Antibody Fv design against a DUF6881 domain-containing protein

The target was a DUF6881 domain-containing protein from Micrococcales: MISYLKVVWHHEFDDEPVFLFSEIEDGWEIRKVEKFRDGRSQYAGPEGSTGDTMLSETPMPSPAEIAEDPQFTLETIDTEDFDLEWRGAGGG

The starting antibody Fv, numbered sequentially along each chain, was: VH: EVQLVESGGGLVQPGGSLRLSCAASGFTFSNFRIHWVRQAPGKGLEWVAYIRPGRGSTYYADSVKGRFTISADTSKNTAYLQMNSLRAEDTAVYYCARDEYIGLVPYPVPGYWGQGTLVTVSS VL: DIQMTQSPSSLSASVGDRVTITCRASQSIFNYLAWYQQKPGKAPKLLIYSASSLQSGVPSRFSGSRSGTDFTLTISSLQPEDFATYYCQQYDIPPPVTFGQGTKVEIK

The structures and binding effects described here, however plausible, were computed rather than measured.

The first mutant, heavy-chain L104Y in CDR-H3, was a poorer predicted binder than the starting design, which remained the baseline. Leu104 sat in a hydrophobic patch formed by the target's Val7, Ile66 and Phe72. Tyrosine kept those partners and also reached Met60 and Pro61, so lost contacts did not explain the result. Its bulk or polar hydroxyl may have suited the patch poorly.

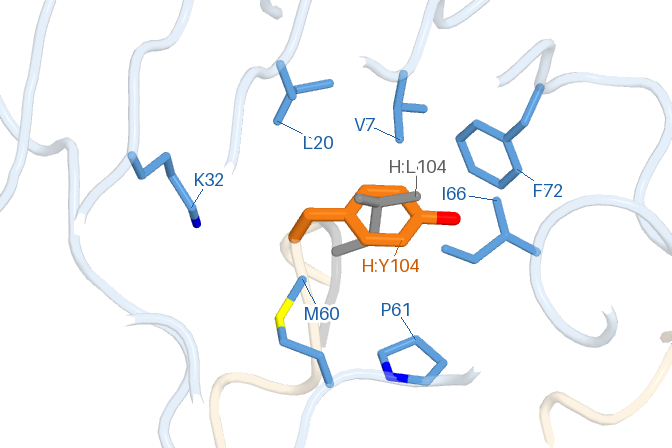
Heavy-chain L104Y, with the old side chain in gray, the new one in orange, and target residues including Val7, Ile66 and Phe72 in blue. In every panel, a dashed line is a polar contact in that particular model; the text goes by what most predictions agree on, which may be fewer bonds.

Light-chain P94R in CDR-L3 outperformed the baseline in silico and was carried forward. Pro94 had rested against the target's Phe13, which arginine only grazed, and heavy-chain Val105 lost contact with the target's Leu20. The contacts did not account for the gain, though an added positive charge may have complemented this acidic target.

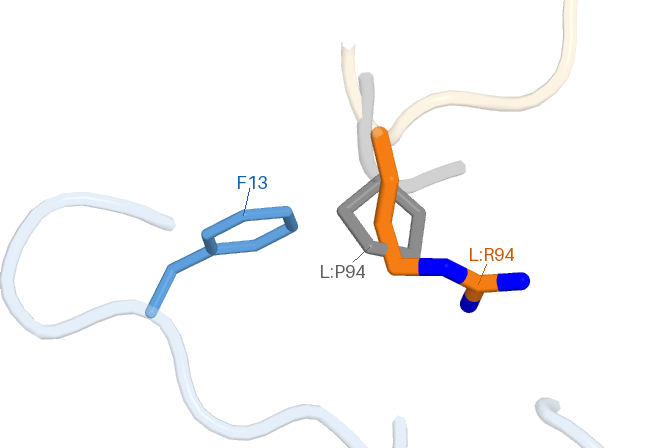
Light-chain P94R beside the target's Phe13.

The heavy-chain edit F32L in CDR-H1 was predicted to be harmless but brought no gain, and it was not kept. Phe32 lay against the target's Met54 and Glu57. Leucine retained only Met54, while heavy-chain Val105 regained the target's Leu20. A smaller hydrophobic side chain apparently sufficed here.

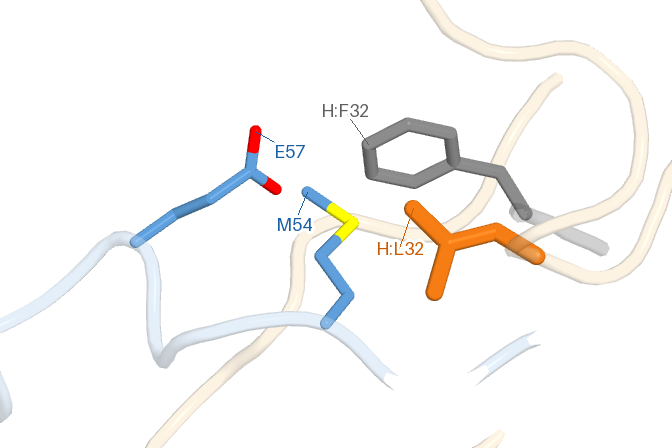
Heavy-chain F32L with the target's Met54 and Glu57.

Heavy-chain E100D in CDR-H3 was expected to hurt binding, so the baseline stood. Glu100 pressed against the target's Glu57 despite their shared negative charge. The shorter aspartate lost that packing but remained close to Glu57, which probably preserved the repulsion while removing some of the compensation.

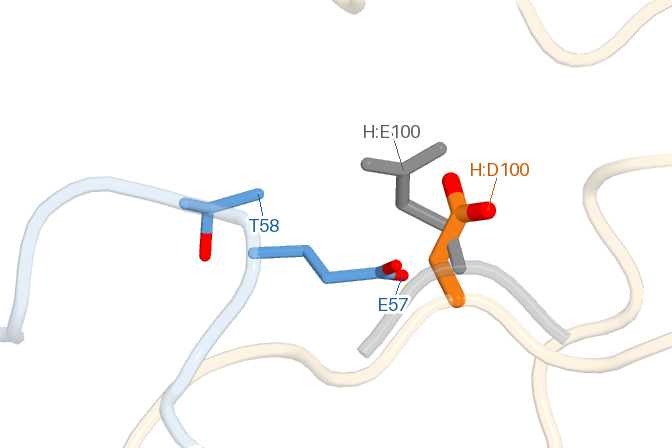
Heavy-chain E100D near the target's Glu57 and Thr58.

The light-chain framework mutant Y49F underperformed in silico and was set aside. Tyr49 leaned on the target's Thr58, whereas phenylalanine hardly reached it. The two side chains differ only by a hydroxyl, so that group probably supplied the reach, although no hydrogen bond was seen.

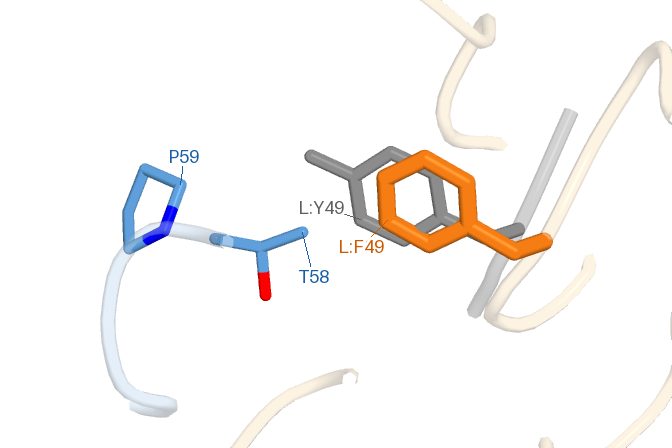
Light-chain Y49F next to the target's Thr58 and Pro59.

With heavy-chain G54Y in CDR-H2, the Fv was predicted to bind better, and this mutant became the baseline. Gly54, lacking a side chain, had only brushed the target's Asp52. Tyrosine settled against both Gly51 and Asp52 in that target loop. A glycine leaves its backbone exposed, so Gly51 plausibly offered a good surface for a flat ring.

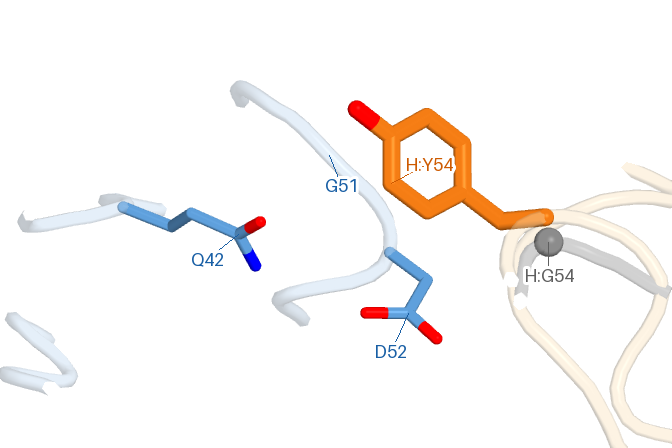
Heavy-chain G54Y with the target's Gln42, Gly51 and Asp52.

Light-chain F30S in CDR-L1 was predicted to be harmful and was dropped. Phe30 covered the target's Glu68 and Asp69, where a helix gave way to a loop, but serine made no lasting contact. Heavy-chain contacts shifted too, with gains at Arg55 and Gly103 and losses at Glu100 and Leu104. The likeliest cost was the surface the ring had buried, since even acidic residues have carbon atoms to pack against.

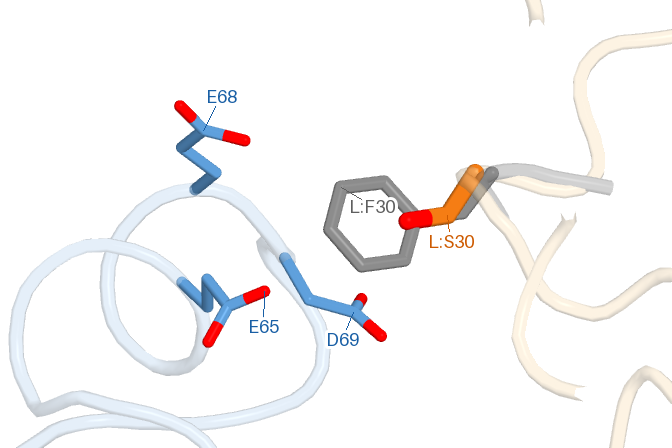
Light-chain F30S alongside the target's Glu65, Glu68 and Asp69.

Heavy-chain R52K in CDR-H2 gave a poorer predicted binder, and arginine stayed. Arg52 formed salt bridges with the target's Glu16 and Asp52. Lysine kept Glu16 and hydrogen-bonded to the backbone of the target's Asp15, but lost Asp52. Heavy-chain Arg33 gained a bridge to Glu16, while heavy-chain Arg55 lost its bonds to all of these acidic residues and came near the target's like-charged Arg40. The broad guanidinium group of Arg52 seemed to organize this network in a way that a compact amine could not.

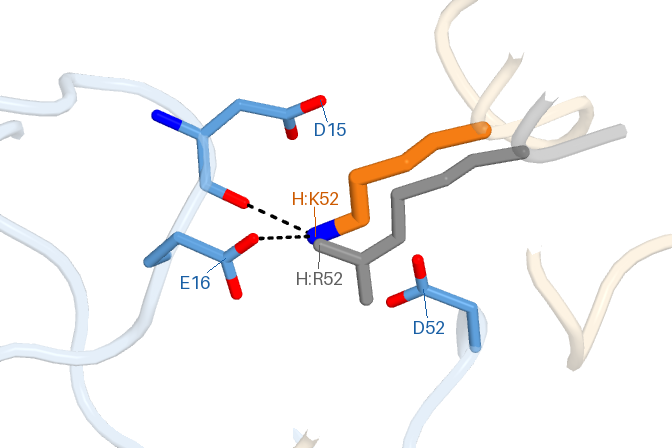
Heavy-chain R52K among the target's Asp15, Glu16 and Asp52.

Predicted binding was about the same with heavy-chain V105I in CDR-H3, and the baseline did not change. Valine and isoleucine both nestled against the target's Trp9 and Phe72. This aromatic surface appeared to have room for the extra carbon without rewarding it.

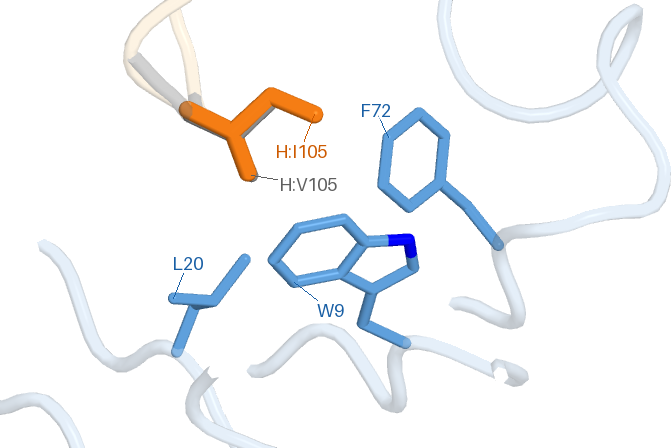
Heavy-chain V105I with the target's Trp9, Leu20 and Phe72.

The mutant carrying heavy-chain Y101R in CDR-H3 was predicted to bind worse and was not retained. Tyr101 hydrogen-bonded to the target's Lys32 and lay along Met54, Ser56 and Glu57. Arginine preserved the backbone hydrogen bonds to Glu57 and added a bond to the backbone of Met54, but it lost Ser56, and other heavy-chain contacts shifted. It also replaced the bond to Lys32 with a close approach of positive charges, a likely source of the penalty.

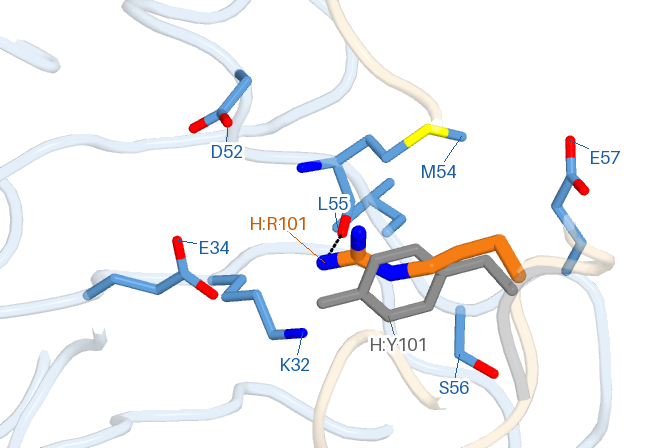
Heavy-chain Y101R with target residues including Lys32, Met54, Ser56 and Glu57.

Heavy-chain R55H in CDR-H2 was expected neither to help nor to hurt, and it was left out. Arg55 made salt bridges with the target's Glu16 and Asp52 and a hydrogen bond to the backbone of Asp15. Histidine instead packed against Asp15 and Asp52 and hydrogen-bonded to the latter, which apparently made up for the missing bridges.

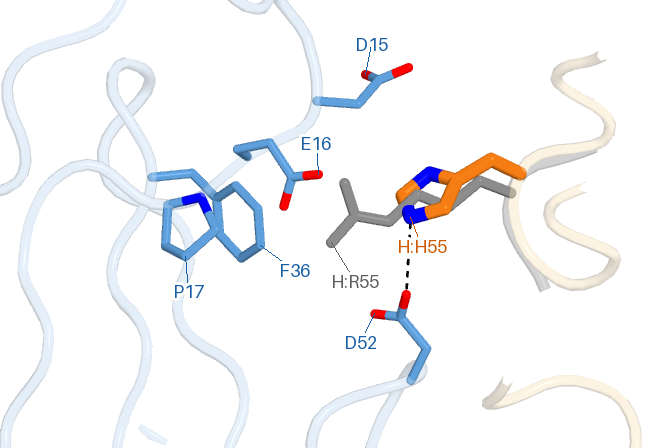
Heavy-chain R55H near target residues including Asp15, Glu16 and Asp52.

Heavy-chain E100L in CDR-H3 was predicted to be helpful and joined the baseline. Glu100 had been touching the target's Thr58 while holding its negative charge near Glu57. Leucine packed against both residues and carried no charge. Together with the aspartate result, this suggested that the position benefited from enough bulk to make contact and from freedom from repulsion.

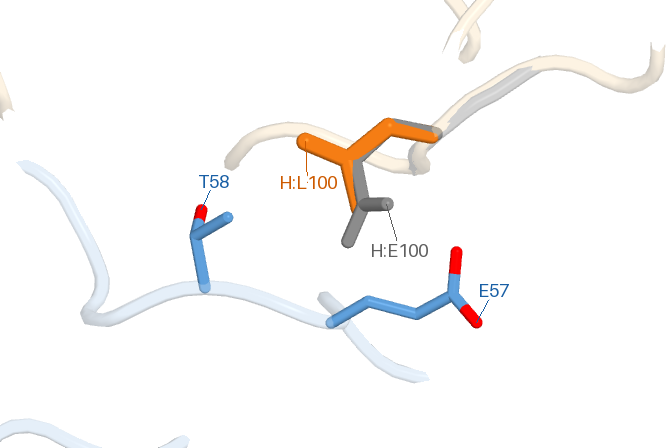
Heavy-chain E100L beside the target's Glu57 and Thr58.

In silico, heavy-chain I102V in CDR-H3 performed about as well as the baseline, which was kept. Isoleucine and valine both only skimmed the target's Ser56 and Thr58, so trimming the side chain probably removed little from the interface.

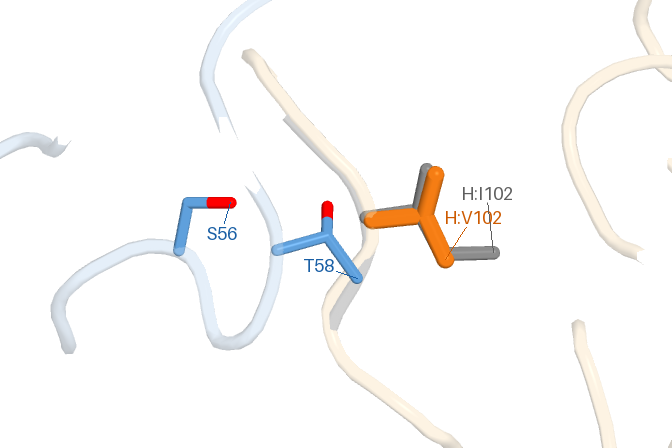
Heavy-chain I102V near the target's Ser56 and Thr58.

Heavy-chain R98N in CDR-H3 was a far poorer predicted binder and was discarded. Arg98 formed a salt bridge with the target's Glu57, whereas asparagine had no stable partner on the target. Heavy-chain Leu100 also came away from the target's Glu57 and Thr58, and heavy-chain Leu104 from Met60. Contacts gained elsewhere did not compensate, suggesting that the bridge both provided attraction and helped seat the loop.

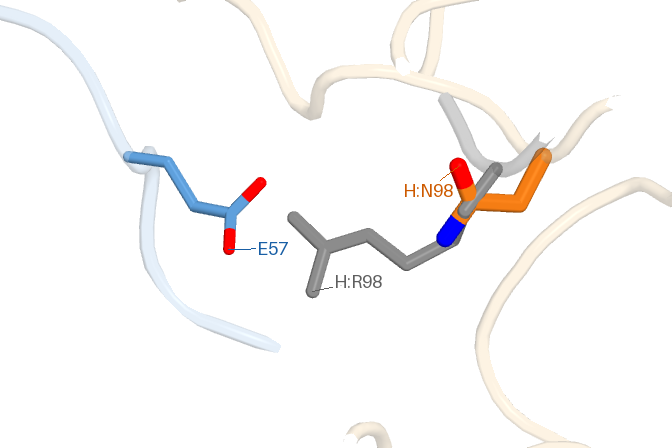
Heavy-chain R98N with the target's Glu57.

Heavy-chain Y107W in CDR-H3 was predicted to be neutral and was not adopted. Tyr107 made only glancing contact with the target's Asp69, Gln71 and Phe72. The larger tryptophan rested against Phe72, and the contacts did not show why this brought no benefit.

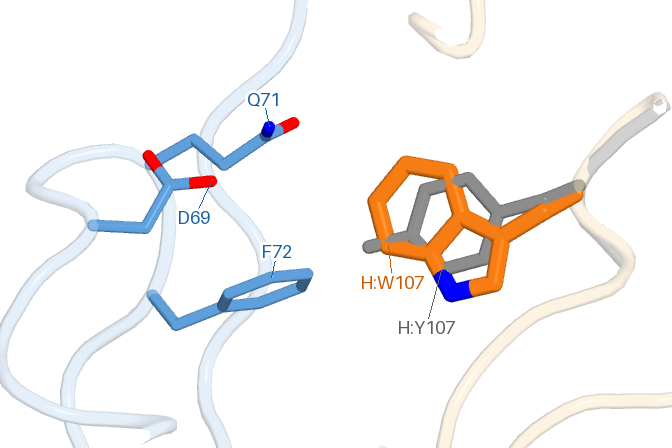
Heavy-chain Y107W alongside the target's Asp69, Gln71 and Phe72.

The best design overall combined light-chain P94R with heavy-chain G54Y+E100L. It was predicted to bind far better than the starting Fv, and its interface was modelled with confidence. Its sequence was: VH: EVQLVESGGGLVQPGGSLRLSCAASGFTFSNFRIHWVRQAPGKGLEWVAYIRPYRGSTYYADSVKGRFTISADTSKNTAYLQMNSLRAEDTAVYYCARDLYIGLVPYPVPGYWGQGTLVTVSS VL: DIQMTQSPSSLSASVGDRVTITCRASQSIFNYLAWYQQKPGKAPKLLIYSASSLQSGVPSRFSGSRSGTDFTLTISSLQPEDFATYYCQQYDIRPPVTFGQGTKVEIK

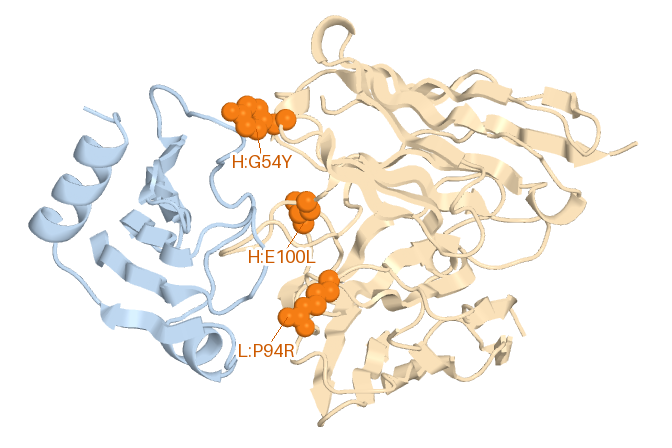
The whole final complex, with the target in pale blue, the Fv in pale orange, and the side chains of light-chain P94R and heavy-chain G54Y+E100L as orange spheres.

Taken together, the predictions favored arginine at heavy-chain positions 98 and 52, the former paired with the target's Glu57 and the latter with its Glu16 and Asp52. Arginine was also preferred to proline at light-chain position 94, for reasons the contacts left unclear. Charge had to suit its immediate neighbors, however. The models disfavored an acid at heavy-chain position 100, where leucine did better, and arginine at heavy-chain position 101, where tyrosine bonded to the target's Lys32.

For packing, the predictions favored keeping aliphatic side chains at heavy-chain positions 104 and 105 against the target's Val7, Trp9, Ile66 and Phe72, and avoiding tyrosine at 104. They favored rings at heavy-chain Tyr54 over the target's Gly51 and Asp52, light-chain Phe30 over its Glu68 and Asp69, and light-chain Tyr49, hydroxyl intact, against its Thr58. Heavy-chain positions 32, 55, 102, 105 and 107 each tolerated the one substitution tried, whereas giving up heavy-chain Arg98 carried the largest predicted cost.